The target was a polymerase nucleotidyl transferase domain-containing protein from Synechococcales.

Target sequence: MTSIPPPLVTREALRAFTQRLVEHLAPQKVILFGSQARGRARWDSDADILVVMPFEGSSFEQRLTMLQVGASSFPVDLLLCRPEAAAQRYDWGDPFIREALDHGEVLHG

Starting binder: MTKFEKYKLKFITAVLEVVDQPRRFKKIRRIHDELMEVIVDNEGDPELAKGLNELYIDVVARLQ

This is the structural model for those sequences.
């Protein structure tokens, strides 16, 4: 135990991150996917999170805003989609959108 | 060059720049996500999108 650090990502940390997003940005969906959701994460694994919400401007700038608002103490890899884009990418077979929507752990929405 | 061949070239070129770097699979996922956004916003082309999704899967499988 002393040779392996505790996990960077915990459910308590995910709930806090999600709550801050909900309070400040009102996303439609926040979904954990990837190794954290499948129960196969290492102590240093990122949290893979899909956020579905409307926004104006570039997705790059919106992702930066979400990282600032969420203020995570853990590494986060955000997949951000507008609602109509998420639907289109799902229909087109996007592997990450489908994994998140079909098998992900819903944190909000 | 076909539209798909243009996007394939963009994807492969970007992947080759990160394949020897730390966290390469996260970076490759980001490359794919960015190209898919471009396709959604500018092309509206389901076959192009499906081709890029398949290309991503094939590339990641070959690197593992």
């Amino acid at each position: 135990m002393t040779s392996i650090p505790p996990p960077l990502v915990t459910r308590e940390a995910l709930r806090a991150f999600t709550q801050r997003l909900v309070e400040h940005l009102a996303p439609q969906k926040v979904i954990l996917f990837g190794s954290q959701a499948r129960g196969r994460a290492r102590w240093d694994s990122d949290a893979d999170i899909l956020v579905v919400m409307p926004f104006e401007g570039s997705s790059f700038e919106q992702r930066l805003t979400m990282l600032q608002v969420g203020a995570s103490s853990f590494p986060v890899d955000l997949l951000l989609c507008r609602p109509e884009a998420a639907a289109q990418r799902y229909d087109w077979g996007d592997p990450f959108i489908r994994e998140a929507l079909d098998h992900g752990e819903v944190l909000h929405g | 060059m076909t539209k798909f061949e243009k996007y394939k070239l963009k994807f492969i070129t970007a992947v080759l720049e990160v394949v020897d770097q730390p966290r390469r699979f996260k970076k490759i996922r980001r490359i794919h996500d960015e190209l898919m956004e471009v396709i959604v916003d500018n092309e509206g082309d389901p076959e192009l999108a499906k081709g890029l999704n398949e290309l991503y899967i094939d590339v990641v499988a070959r690197l593992q």

All structures and effects described here came from computational prediction, and none was confirmed by experiment.

The first step, P46W in the binder's third helix, was predicted to bind far worse. The proline had rested against target W92. Tryptophan kept that contact and reached target E84 and Q88, but binder V40 and H32 lost packing, suggesting that the bulky ring unsettled the fit. The starting design remained the running best.

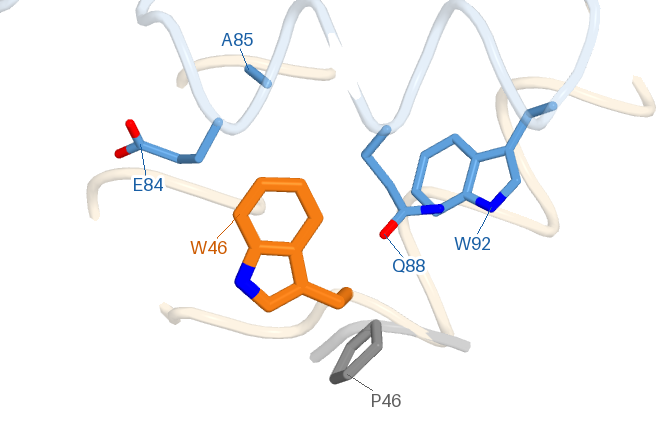
P46W near target E84, Q88 and W92, with the old binder laid onto the new pose (old side chain gray, new orange, target residues blue). The close-ups each come from a single predicted structure, whose polar contacts are dashed; some don't hold up in repeat predictions, and the text doesn't count them.

D33W, in the second helix, was predicted to bind better. The aspartate had touched target L79 and formed a salt bridge with R89. Tryptophan traded that charge pair for packing against target L50, C81, R89, F96 and I97, kept L79, and hydrogen-bonded to the L80 backbone. A large aromatic ring apparently suited this mostly hydrophobic pocket, and the variant became the running best.

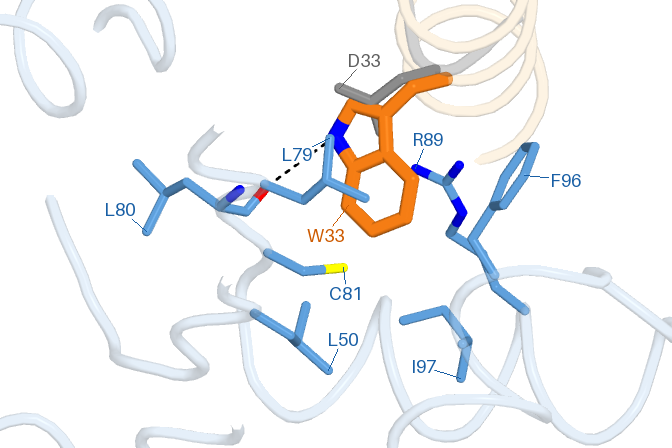
D33W among target L50, L79, L80, C81, R89, F96 and I97.

The calculation strongly disfavored K26R/V40T/Y56R, which was dropped. In the second helix, arginine preserved the lysine's salt bridges to target D46 and D48, while threonine gave up most of the valine's packing on target A85, R89 and W92. In the third, R56 left target P95 and F96. The lost nonpolar contact was the likelier cost, though neither swap was isolated.

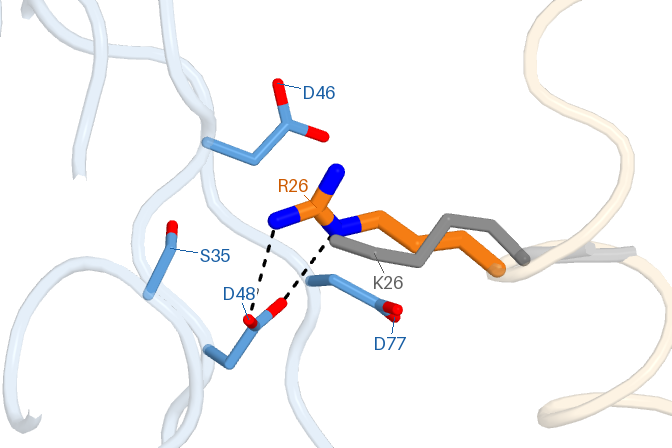
K26R beside target D46, D48 and D77.

E34K/D41E/G51F left predicted binding about the same, and the running best stood. Positions 34 and 51, in the second and third helices, had no stable target contact before or after. The longer glutamate at 41, in the second helix, formed a salt bridge with target R82, without a net gain for the set.

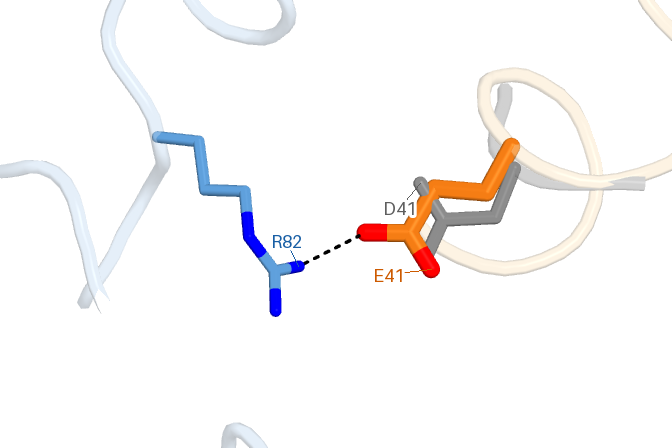
D41E and target R82.

Next, V19I/V38S/Y56M proved superior by the score and became the running best. Loop position 19 and second-helix position 38 stayed off the target, while methionine lay on target P95 and F96 as tyrosine had. A flexible side chain may have fitted that patch more comfortably, but the contacts did not explain the gain or identify the swap responsible.

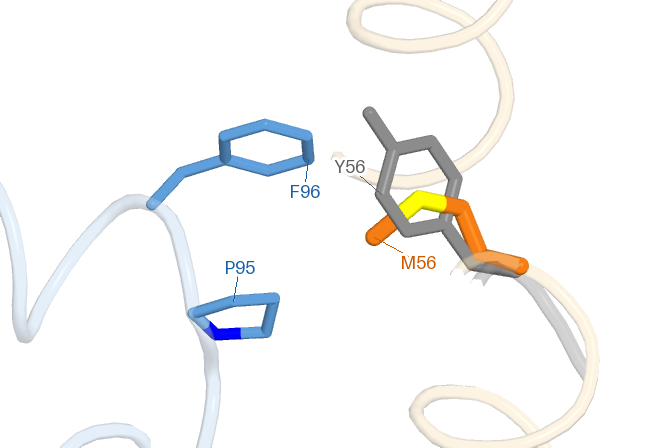
Y56M against target P95 and F96.

Q64R, at the binder's C-terminus, made no appreciable difference to predicted binding. Neither side chain held a contact with the target, so the added charge had no evident partner. The swap was not kept.

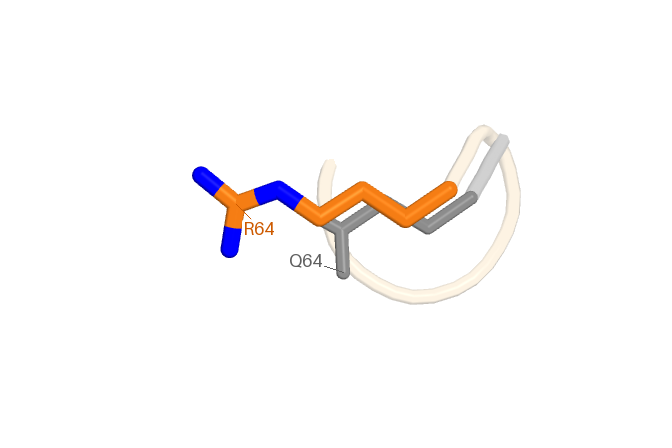
Q64R, with no target residue close enough to be drawn.

R29D/W33L/E37Q, all in the second helix, was predicted to diminish binding sharply and was discarded. The complex could not be modelled reliably, so only the old contacts offered clues. R29 had paired with target D48 and D77, which an aspartate would be expected to repel. Leucine could neither fill the pocket like tryptophan nor donate its side-chain hydrogen bond, and E37 had hydrogen-bonded to target S59.

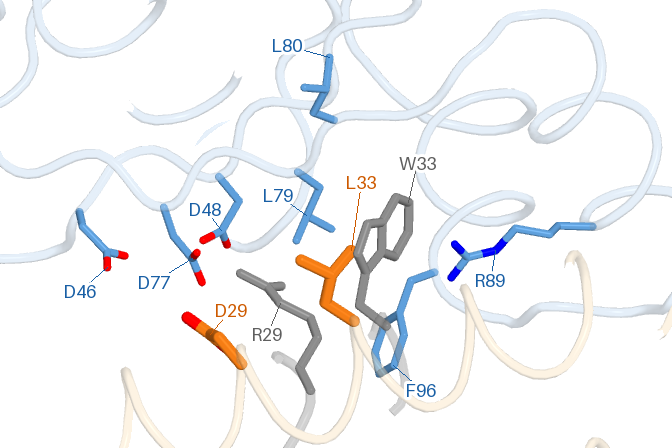
W33L and R29D laid onto the earlier design's pose, near target D48, D77, L79 and F96.

R23L/I39M/V40Y was also far inferior by the score and was set aside. Loop residue R23 and second-helix I39 had only grazed target D46 and W92, respectively, and their replacements made no lasting contact. Tyrosine at 40 kept target A85 and hydrogen-bonded to Q88, but lost R89 and W92. Binder P46 left target W92 too, so the ring may have been too large here.

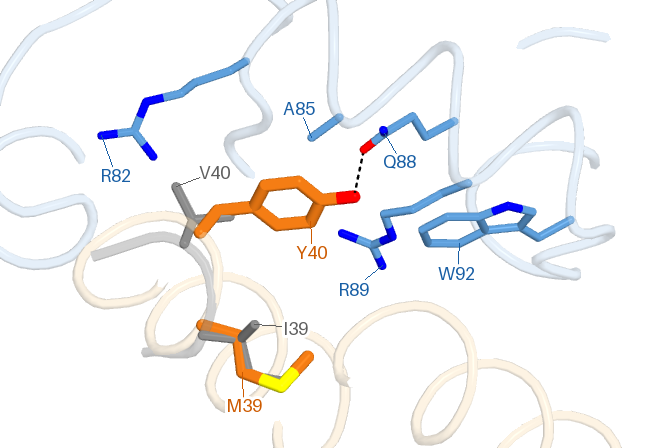
V40Y and I39M near target A85, Q88, R89 and W92, with the old binder laid onto the new pose.

V60I, in the third helix, was predicted to boost binding. Valine had made no consistent contact, whereas isoleucine, one carbon larger, reached target P95 and F96. Binder F25 also settled on F96, and binder N53 exchanged a hydrogen bond to the target's G93 backbone for packing on G93 and D94. Fuller coverage of this hydrophobic patch probably explained the gain, and the design became the running best.

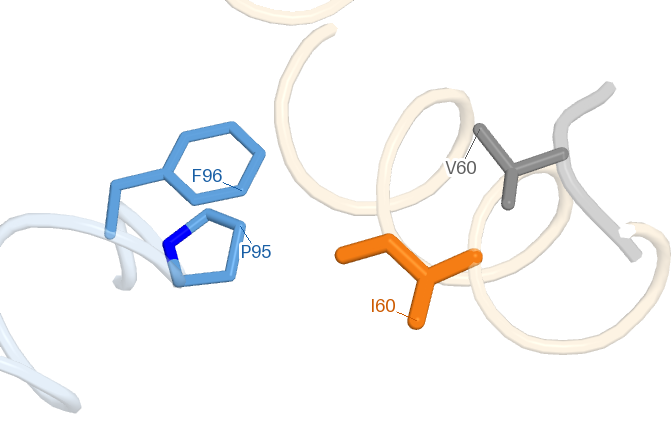
V60I beside target P95 and F96.

R30K/M36H/N53I was predicted to bind much worse and was not retained. In the second helix, R30 had paired with target D77 and hydrogen-bonded to the L78 backbone, despite lying near the positive R63. Lysine held none of this, while histidine at 36 stayed on target R89. In the third helix, isoleucine lost the asparagine's hydrogen bond to the target's W92 backbone. The pose shifted, perhaps because these polar anchors had held it in register.

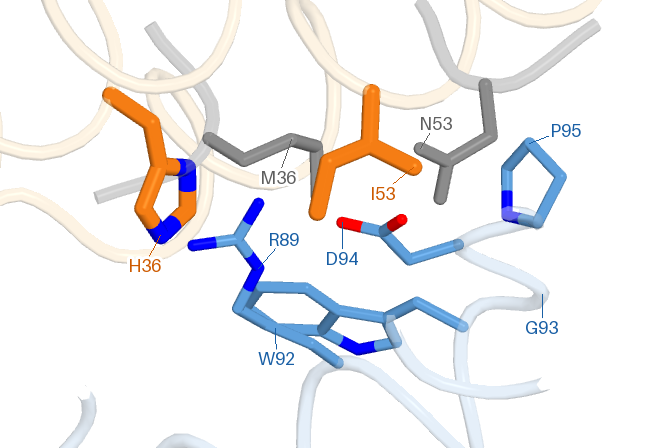
N53I and M36H near target R89, W92, G93, D94 and P95.

M36I alone was disfavored by the calculation, leaving the running best unchanged. Both residues lay against target R89, but with isoleucine, binder F25, V40 and M56 lost packing on target F96, R89 and P95, respectively. Branching close to the backbone may have made it less accommodating than methionine.

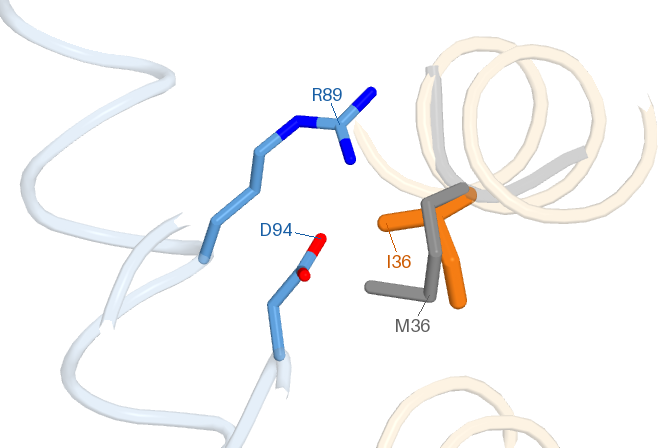
M36I near target R89 and D94.

Predicted binding was greatly diminished by W33D/G44N/I57V, which was dropped. No trustworthy pose emerged. Restoring aspartate removed the ring from the hydrophobic pocket, plausibly the main cost given the earlier gain from D33W. The other swaps replaced a loop glycine that skimmed target W92 and shortened a third-helix residue resting on target P95.

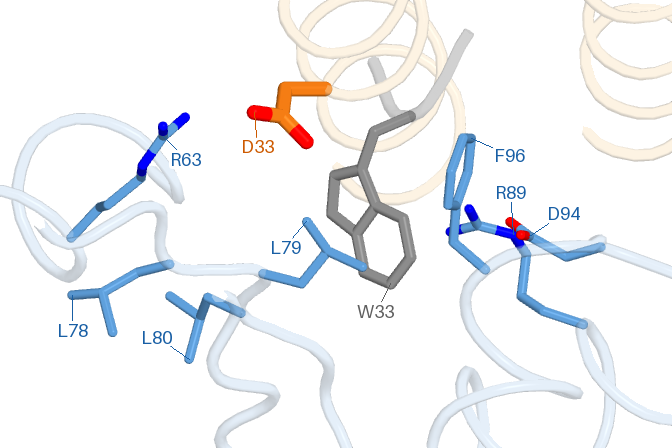
W33D near target L79, L80, R89 and F96.

I19A/M56Y/I60T came out far inferior by the score and was not adopted. Position 19 remained out of contact, and tyrosine still lay on target P95 and F96. The smaller, polar threonine at 60 lost both, and binder F25 came off F96. This fitted a need for hydrophobic reach at 60, although the other swaps may have contributed.

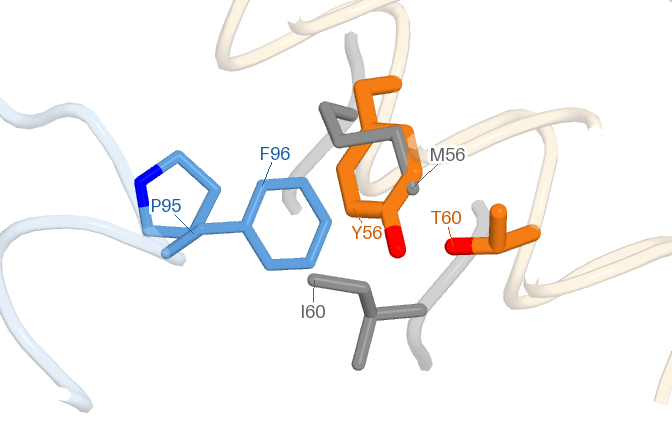
M56Y and I60T beside target P95 and F96.

R23N/D41E/I60V was predicted to bind worse, so the running best held. Asparagine lost the arginine's salt bridge to target D46, and valine again fell short of target P95 and F96, undoing the packing gained with V60I. E41 paired with target R82 as before, but apparently could not compensate.

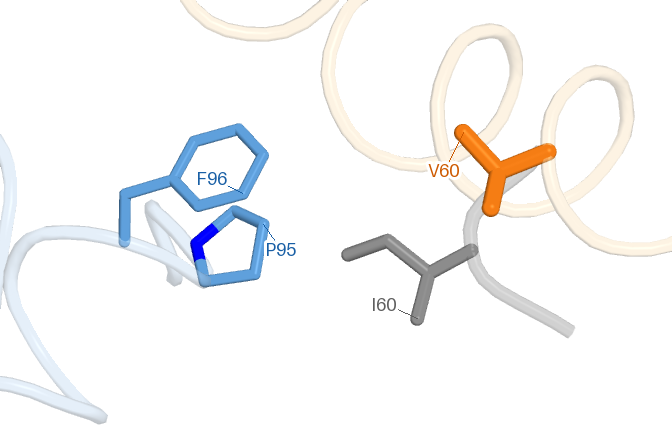
I60V near target P95 and F96.

With V40L, the calculation showed no clear preference, and valine was retained. Leucine kept target R89 and W92 and exchanged A85 for Q88, while binder W33 lost touch with target I97. The site seemed to tolerate a somewhat larger aliphatic residue without rewarding it.

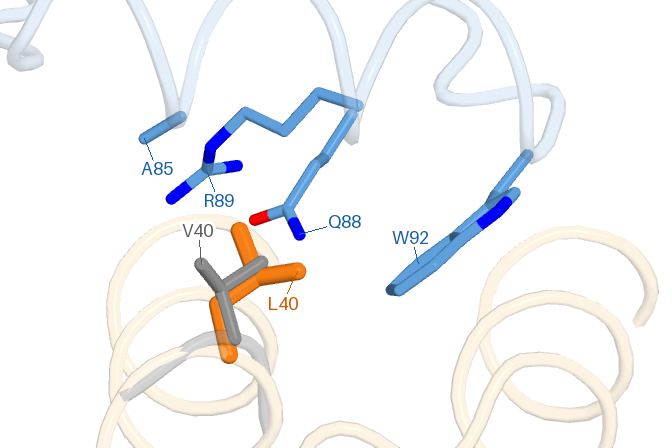
V40L among target A85, Q88, R89 and W92.

R23Y/P46L/M56Q was heavily disfavored by the calculation and was discarded. Tyrosine lost the salt bridge to target D46, and the polar glutamine let go of target P95 and F96. Leucine still touched target W92, though proline's rigidity may have mattered there. Any of these swaps could have contributed.

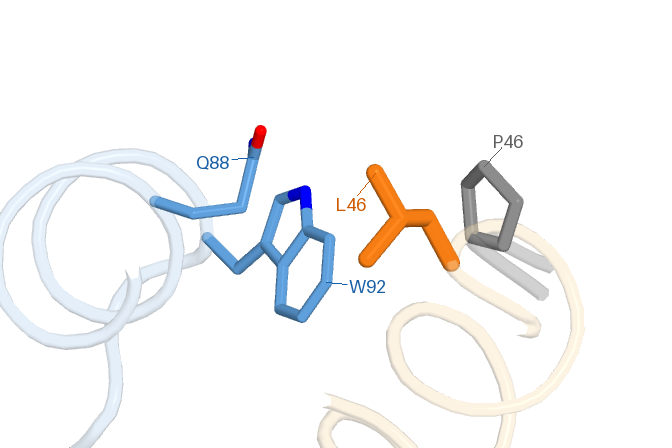
P46L near target Q88 and W92, with the old binder laid onto the new pose.

W33Y/G44F/M56Y was predicted to bind far worse and was not carried forward. Tyrosine at 33 kept target L79, R89 and the hydrogen bonds, but lost L50, C81, F96 and I97, suggesting that a single ring underfilled the pocket. F44 gained packing on target Q88 and W92, and Y56 stayed on P95 and F96. Neither rescued the combination.

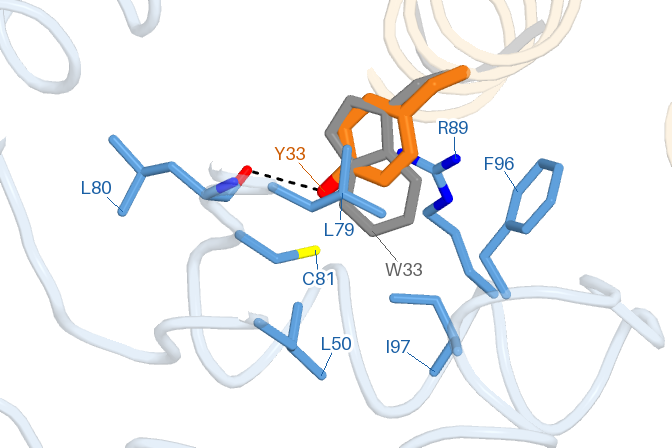
W33Y among target L50, L79, L80, C81, R89, F96 and I97.

The best design overall carried V19I/D33W/V38S/Y56M/V60I and was predicted to bind far better than the start, with a confidently modelled interface.

Final binder: MTKFEKYKLKFITAVLEVIDQPRRFKKIRRIHWELMESIVDNEGDPELAKGLNELMIDVIARLQ

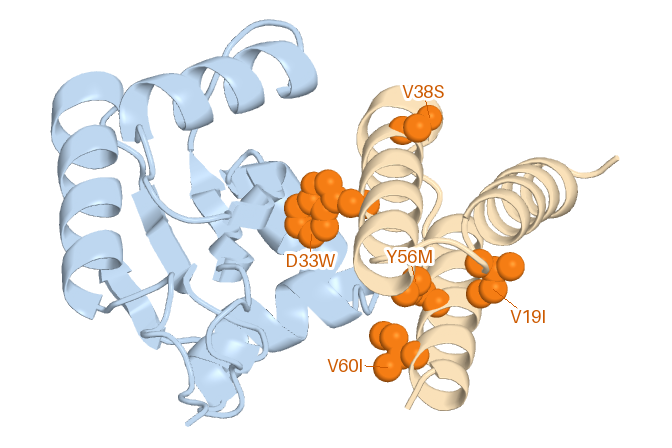
The final complex, with the target pale blue, the binder pale orange and side chains differing from the start as orange spheres.

The predictions favored well-fitted hydrophobic packing, most clearly in two places. Tryptophan at binder position 33 filled the pocket around target L50, L79, C81, F96 and I97, and isoleucine at 60 covered target P95 and F96 alongside binder M56 and F25. The calculation also preferred methionine to isoleucine at 36 against target R89, accepted valine or leucine at 40, and favored proline over tryptophan at 46 beside target W92.

Around that core, the favored designs kept binder R23, K26, R29 and R30 facing target D46, D48 and D77, and binder N53 bonded to the target's W92 backbone, though none of these was tested alone. Combinations that removed those interactions, shrank position 33 or 60, put arginine or glutamine at 56, or placed threonine or tyrosine at 40 were all predicted to bind worse, making these the changes to avoid.